# An antibody Fv against an Actinomadura SCP2 domain-containing protein

The antibody covered a largely helical surface of the target, an SCP2 domain-containing protein from Actinomadura, where aromatic side chains lay among arginines and a lysine, beside a glycine-rich loop. All structures and binding outcomes here came from computation, and none was measured.

Target sequence: MSAAVSDAHHLTGDLLDRAIVLLEADPQRDRWRSARIGLSETPGPDLLLVVDRGTVRRAGDGQDGADLKQIRIVGTADEWKPILAGLHGGLHRAWRYHLLRFEGDSVALLDLWKTIWRLGDALADAYRRN

Starting design: VH: QVQLQESGPGLVAPSQSLSITCTVSGFSLKDYGVNWVRQPPGKGLEWLGMILDKGRTYYNSALKSRLSISKDNSKSQVFLKMNSLHTDDTARYYCAREGYRGGLYWGQGTTVTVSS VL: DIVLTQSPASLSASVGETVTITCRASGNIQDFLAWYQQKQGKSPQLLVYYADYLADGVPSRFSGSGSGTQYSLKINSLQPDDFGSYYCQHDFSDPLTFGGGTKLEIK

Co-folded model of the target and the binder:
């Protein structure tokens, strides 16, 4: 059996960690709205990102960032792969055309688009580099 | 290399129909939407409509009754049809692919003159 | 539909000057705004996407800014090659729309 079959998960903790490096290097990060963002490649556990007043990190536990506006972006491996590979125009297009599911308060989602857009771009940049 | 090339009739009479073909290379129409935009001589850009990767279309509401956009993924072609032409439809017509991060990547455009 | 209103419609400036072109949206477009330069007889070319990111190969004397409903394109140290028309465009929601354009002429 090839390790590549277990690599059907494209949205990995390592990928998110590499995206966080890119986000932390962005000089505009102080403009991003604070949020707790769940990233889900089903089946499997969520990866949790906290953006808090320009600081970007993986959530330390389930309570980290619990007071922040929260959304969750959900898809299967087949749905995530094109988005991460730089096809279909990233997370905004994924929302606009229902390519991934966006869960959470709709007002919070609209307020968070600068954060979400940059996250999507960083994920794709990290994915492409590896 | 991403490329889009428009091909149209050049000269068309009023009241007739316009057909323009956009041939693409360097990307798949299954993965990206394509927009149509026109520019009358000496004037600004006017969005006409788009076709998404899965085939859904959206149109400029002012022109919707006269427009049809379709595609053939296997031929890498997108088609614009406009009915009931007026001399005001004289313009350079562009197709353009949506950018991964935003914006549009444009073809060279093809000029269509509507004149009797 | 979101209407984009550009100003000014035309602008004359000298080489070396700094110019600013504005784009106002009729509703919040969440920074999903692009700027294009179109030289006479050519296709539009992307300058800025997502309000303030420069497209590859665009000189750093161009910059975009703004948020919400108010956006700007700034050109520092104007060069003769900057002559042409500039358009803003949003892709936040369908349909996407363009501003009316700004014609930049060198004095």
């Amino acid at each position: 059996m090839s390790a590549a079959v277990s690599d059907a998960h494209h949205l990995t903790g390592d990928l998110l960690d590499r995206a966080i490096v890119l986000l932390e290097a962005d000089p505009q990060r102080d403009r991003w709205r604070s949020a707790r963002i769940g990233l889900s490649e089903t089946p499997g556990p969520d990866l949790l990102l906290v953006v808090d007043r320009g600081t970007v990190r993986r959530a330390g536990d389930g309570q980290d960032g619990a007071d922040l506006k929260q959304i969750r972006i959900v898809g299967t491996a087949d749905e995530w792969k094109p988005i991460l590979a730089g096809l279909h125009g990233g997370l905004h297009r994924a929302w606009r055309y229902h390519l991934l599911r966006f869960e959470g308060d709709s007002v919070a989602l609209l307020d968070l688009w600068k954060t979400i857009w940059r996250l999507g771009d960083a994920l794709a940049d990290a994915y492409r580099r590896n | 290399q991403v490329q889009l090339q428009e091909s149209g009739p050049g000269l068309v009479a009023p009241s007739q129909s316009l057909s323009i073909t956009c041939t693409v290379s360097g990307f798949s129409l299954k993965d990206y939407g394509v927009n149509w935009v026109r520019q009358p001589p000496g004037k600004g850009l006017e969005w006409l409509g788009m076709i998404l990767d899965k085939g859904r279309t959206y149109y400029n509401s002012a022109l919707k009754s006269r427009l049809s956009i379709s595609k053939d993924n296997s031929k890498s072609q997108v088609f614009l049809k406009m009915n009931s032409l007026h001399t005001d439809d004289t313009a350079r017509y562009y197709c353009a692919r949506e950018g991964y991060r935003g914006g549009l990547y444009w073809g060279q455009g093809t000029t269509v003159t509507v004149s009797s | 539909d979101i209407v984009l209103t550009q100003s000014p419609a035309s602008l004359s400036a000298s080489v070396g000057e700094t110019v600013t072109i504005t784009c106002r949206a009729s509703g919040n477009i969440q920074d999903f705004l692009a700027w294009y330069q179109q030289k006479q007889g050519k296709s539009p070319q992307l300058l800025v996407y997502y309000a303030d990111y420069l497209a590859d190969g665009v000189p750093s004397r161009f910059s975009g800014s703004g948020s919400g409903t108010q956006y700007s394109l700034k050109i520092n140290s104007l060069q003769p090659d900057d002559f042409g028309s500039y358009y803003c465009q949003h892709d936040f929601s369908d349909p996407l729309t363009f501003g009316g354009g700004t014609k930049l002429e060198i004095k």

Binder residues are marked HC (heavy chain) or LC (light chain), and all others are the target's. Numbering is sequential along each chain. Each step was compared with the baseline, the best design up to that point.

## The light-chain loops and the aromatic surface

Step 1 changed LC Y to S at position 53 and LC D to T at position 94, and predicted affinity fell sharply. LC Y53, in CDR-L2, had packed on W117, while LC D94, in CDR-L3, had hydrogen-bonded to Y97. Losing a ring and a carboxylate plausibly weakened both sites, but the variant could not be placed reliably on the target, so its contacts remained unknown.

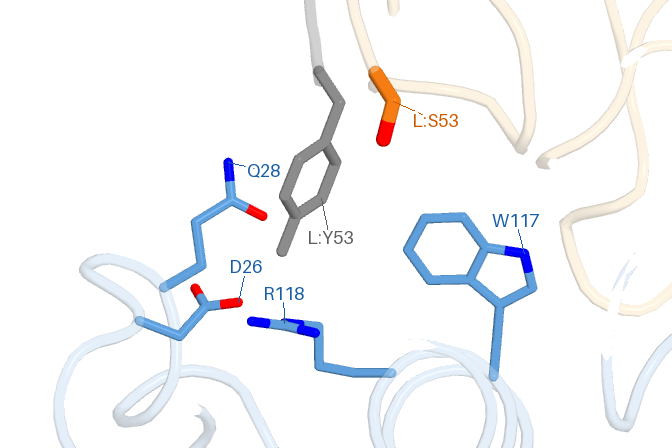
LC Y to S at position 53 near W117 and R118, with the old side chain gray, the new one orange and target residues blue. Throughout, dashed lines are the polar contacts of just the one model drawn; some don't hold up in repeat predictions, and the text doesn't count them.

Step 2 paired HC L to V at position 52 with LC Q to Y at position 30. Predicted affinity decreased. HC V52 still lay against Y97, while LC position 30, in CDR-L1, traded contact with W113 for L110. The cost may have come from nearby losses: LC F32 left W117, and hydrogen bonds from CDR-L3 to H92 and Y97 disappeared.

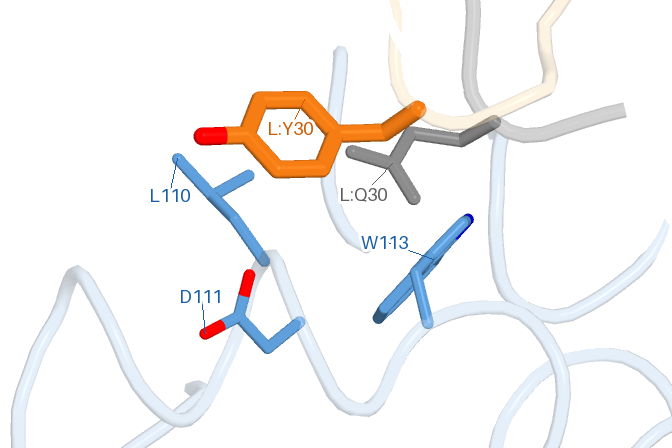
LC Q to Y at position 30, with L110, D111 and W113.

## Around the glycine-rich loop and H92

Step 3 brought HC D to G at position 31 and HC K to L at position 54, leaving predicted affinity essentially unchanged. HC position 31 only grazed L87 and H88 with either residue. HC K54 had no stable contact, and the leucine merely brushed H88 and L99. Such peripheral positions probably had little to gain or lose, and the baseline stayed.

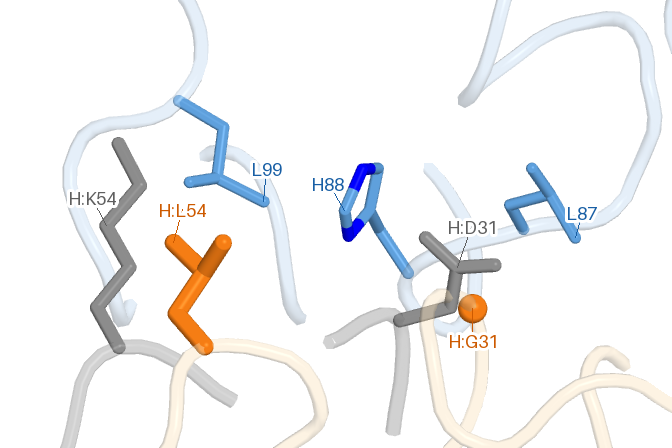
HC D to G at position 31 and HC K to L at position 54, with L87, H88 and L99.

With step 4, HC Y to H at position 100 and LC F to W at position 92, predicted affinity rose. In CDR-H3, the tyrosine had simply rested on G86. Histidine, whose ring can donate and accept hydrogen bonds, kept that packing and bonded to the G86 backbone and R128. In CDR-L3, tryptophan preserved a backbone hydrogen bond to H92 and added packing on H92, W95, L110 and W113, a mostly nonpolar patch suited to its broad ring. Either change could have driven the gain, and both entered the baseline.

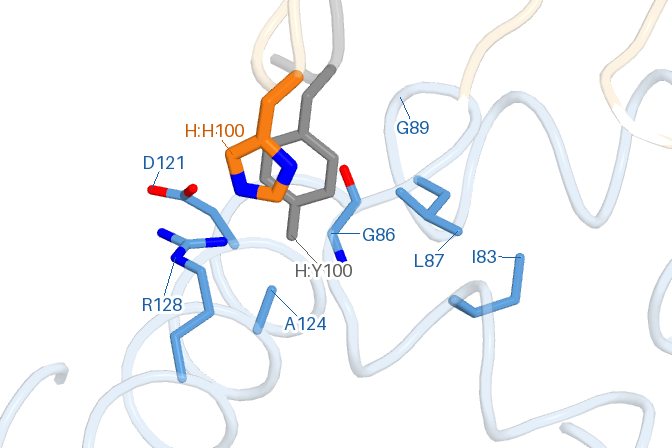
HC Y to H at position 100, with target residues including G86 and R128.

Predicted affinity fell in step 5, which changed only LC F to V at position 32. The phenylalanine had spanned H92, W113 and W117, whereas valine reached just H92. New salt bridges from LC D52 to K114 and LC D91 to R96 did not compensate, suggesting that ring packing against the tryptophans mattered more.

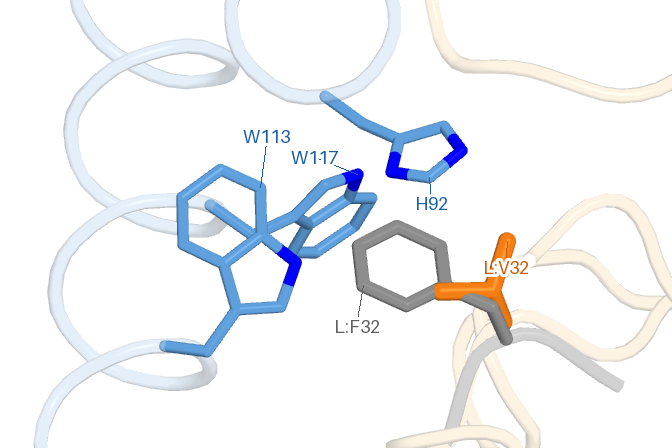
LC F to V at position 32, with H92, W113 and W117.

Step 6 changed HC G to F at position 33, and predicted affinity increased. The glycine in CDR-H1 had made no lasting contact, but phenylalanine packed on H88, R93 and Y97, apparently filling unused space. Rings sit well against both other rings and arginine's flat charged group. LC D91 also gained a salt bridge with R93, and LC Q30 a hydrogen bond to the L110 backbone, although HC H100 stopped packing on R128. This single change was carried forward.

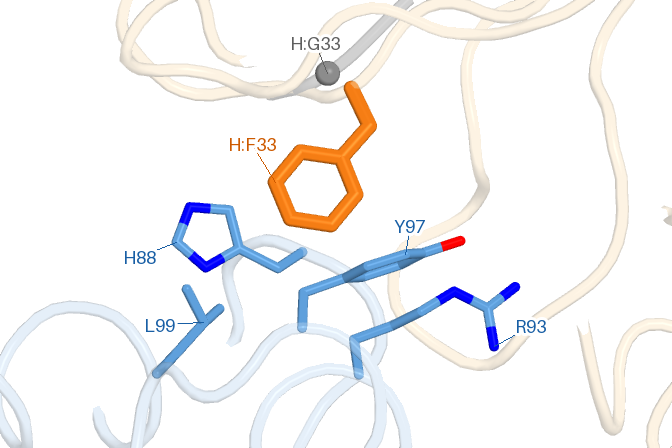
HC G to F at position 33, with H88, R93, Y97 and L99.

## CDR-L1 and CDR-L3 along the helices

Step 7 combined LC D to I at position 31 with LC S to D at position 93, and predicted affinity fell steeply. Isoleucine packed on K114 and W117 but could not reproduce the aspartate's salt bridge to K114. LC D52 picked up that lysine, while LC Q30 lost its bond to L110. LC position 93 hardly reached R96 before or after. The lost charge pair was the more visible explanation, though the changes were not separated.

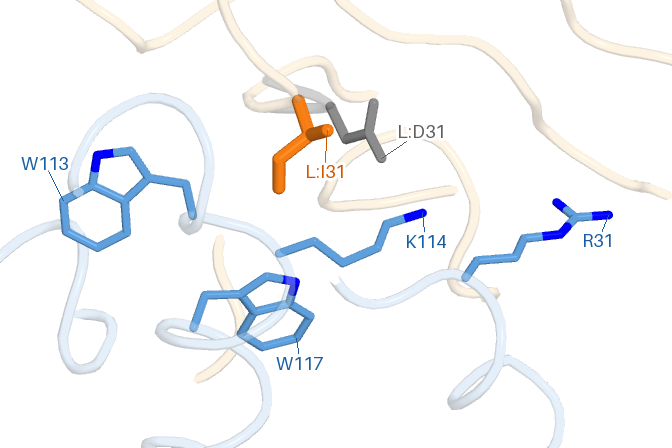
LC D to I at position 31, with R31, W113, K114 and W117.

In step 8, LC Q to F at position 30 came with LC D to T at position 94, and predicted affinity decreased. Phenylalanine replaced the hydrogen bond to the L110 backbone with packing on that residue. LC D94 had by then paired with R96 as well as Y97, but neutral threonine lost both bonds and only skimmed Y97, a plausible source of the decline.

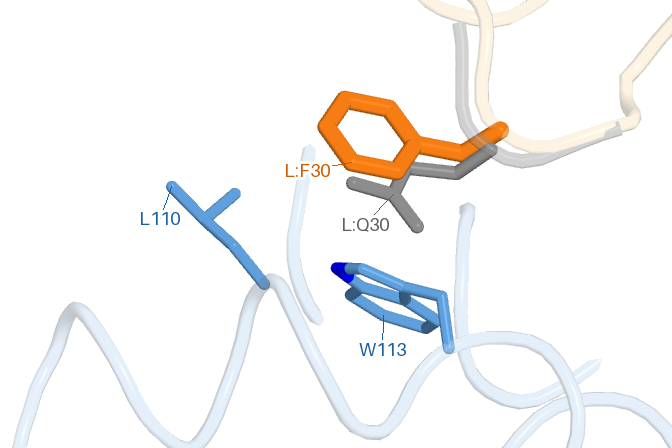
LC Q to F at position 30, with L110 and W113.

Step 9 joined LC Q to F at position 30 with LC L to W at position 96. Predicted affinity rose. LC F30 again packed on L110. LC L96 had made no consistent contact, whereas the larger tryptophan reached R93, offering the arginine an aromatic face. HC E98 gained packing on R93, and LC D94 on Y97, though HC F33 left Y97. Both changes joined the baseline. Since steps 8 and 9 shared LC F30, their difference lay at LC positions 94 and 96, and the phenylalanine's own contribution remained unknown.

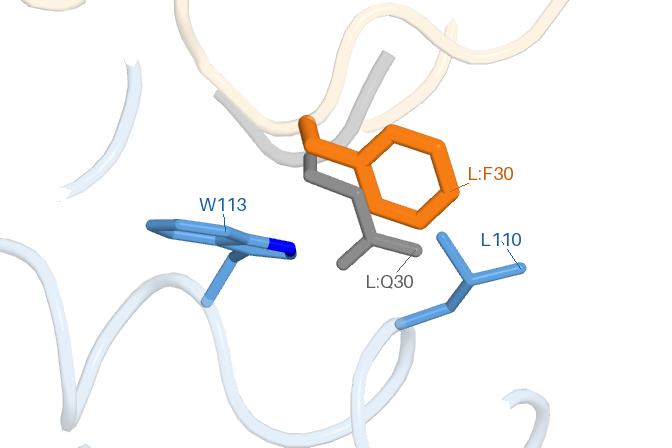
LC Q to F at position 30, shown beside L110 and W113.

## CDR-H3 and the target's arginines

Step 10 changed HC E to T at position 98 and LC D to E at position 94, and predicted affinity decreased greatly. HC E98 had packed on R93 and formed a salt bridge with it, while the short, uncharged threonine scarcely reached it. LC E94 kept the Y97 contacts and added a salt bridge to R96, so the loss at R93 seemed the likelier cause.

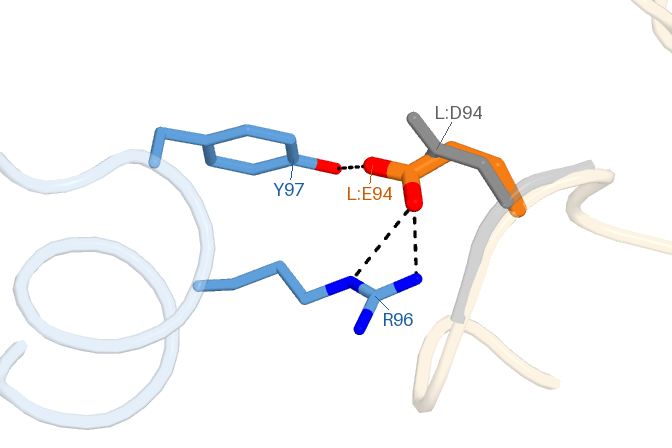
LC D to E at position 94, with R96 and Y97.

Predicted affinity fell with step 11, HC R to T at position 56 and HC R to Y at position 101. HC R56, in CDR-H2, had hydrogen-bonded to the Y97 backbone, a contact threonine lost. HC R101 had formed a salt bridge with D121 while sitting near the like-charged R128. Tyrosine still packed on D121 and hydrogen-bonded to R128, but relieving the repulsion apparently did not repay the lost bonds.

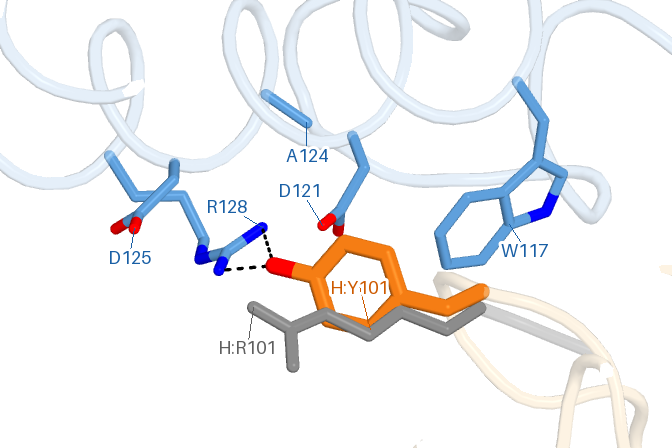
HC R to Y at position 101, with W117, D121, A124, D125 and R128.

## CDR-H2 and the light-chain loops

Step 12 made HC L to V at position 52 and LC F to I at position 30, and predicted affinity decreased. The shorter valine lost contact with Y97, and neighbouring HC D53 lost its hydrogen bond to H88. Isoleucine packed on W113 instead of L110. Either loss of reach could have contributed.

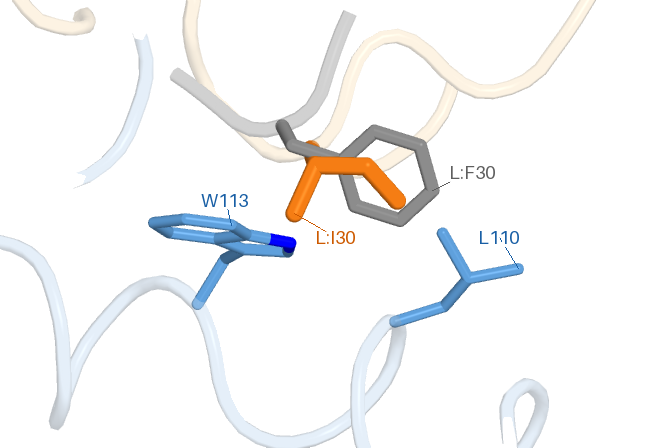
LC F to I at position 30, with L110 and W113.

Step 13 changed LC Y to L at position 50 alone, and predicted affinity fell sharply. The tyrosine, in CDR-L2, had packed on W117. Leucine touched K114, W117 and R118 and made a backbone hydrogen bond to K114, while HC R101 lost packing on D121 and LC D94 on Y97. These contacts did not explain so large a fall, though W117 may have favored a flat ring.

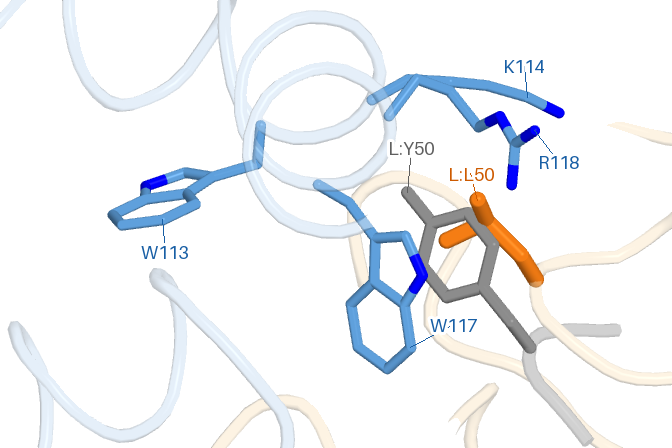
LC Y to L at position 50, with W113, K114, W117 and R118.

Step 14 paired HC L to V at position 52 with LC D to E at position 91, and predicted affinity decreased steeply. Valine kept contact with Y97 this time. The longer glutamate retained the salt bridge to R93 but lost the aspartate's packing and backbone hydrogen bond there. HC F33 also left R93, and HC D53 left H88, suggesting that preserving charge was not enough to preserve the fit. HC V52 appeared only in unsuccessful pairs, so its own cost was unresolved.

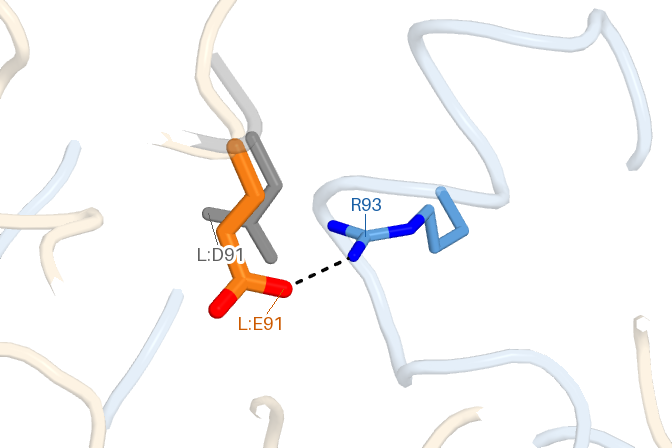
LC D to E at position 91, with R93.

## The whole interface

The best design came from step 9 and carried HC F33 and H100 with LC F30, W92 and W96. Its predicted affinity was far above that of the start, and its interface was modelled with confidence.

Final design: VH: QVQLQESGPGLVAPSQSLSITCTVSGFSLKDYFVNWVRQPPGKGLEWLGMILDKGRTYYNSALKSRLSISKDNSKSQVFLKMNSLHTDDTARYYCAREGHRGGLYWGQGTTVTVSS VL: DIVLTQSPASLSASVGETVTITCRASGNIFDFLAWYQQKQGKSPQLLVYYADYLADGVPSRFSGSGSGTQYSLKINSLQPDDFGSYYCQHDWSDPWTFGGGTKLEIK

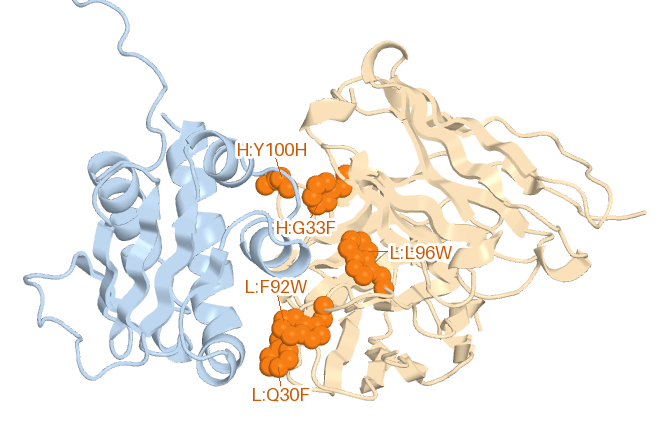
The final complex, with the target pale blue, the binder pale orange and side chains that differ from the start as orange spheres.

The predictions favored surrounding R93 with rings and acids: HC F33 and LC W96 for packing, HC E98 and LC D91 for salt bridges. They also favored aromatic cover for the surface from H92 to W117, through LC F32, Y50 and W92. The clearest evidence was for HC F33, LC F32 and LC Y50, each tested alone.

Paired changes suggested keeping LC D31 opposite K114, an acid at LC position 94 beside Y97, HC R101 opposite D121 and the small polar ring of HC H100 at G86. The modelled outcomes argued against swapping interface rings for aliphatic side chains, neutralizing salt-bridge partners, or assuming that a residue of the same charge but different length would fit equally well.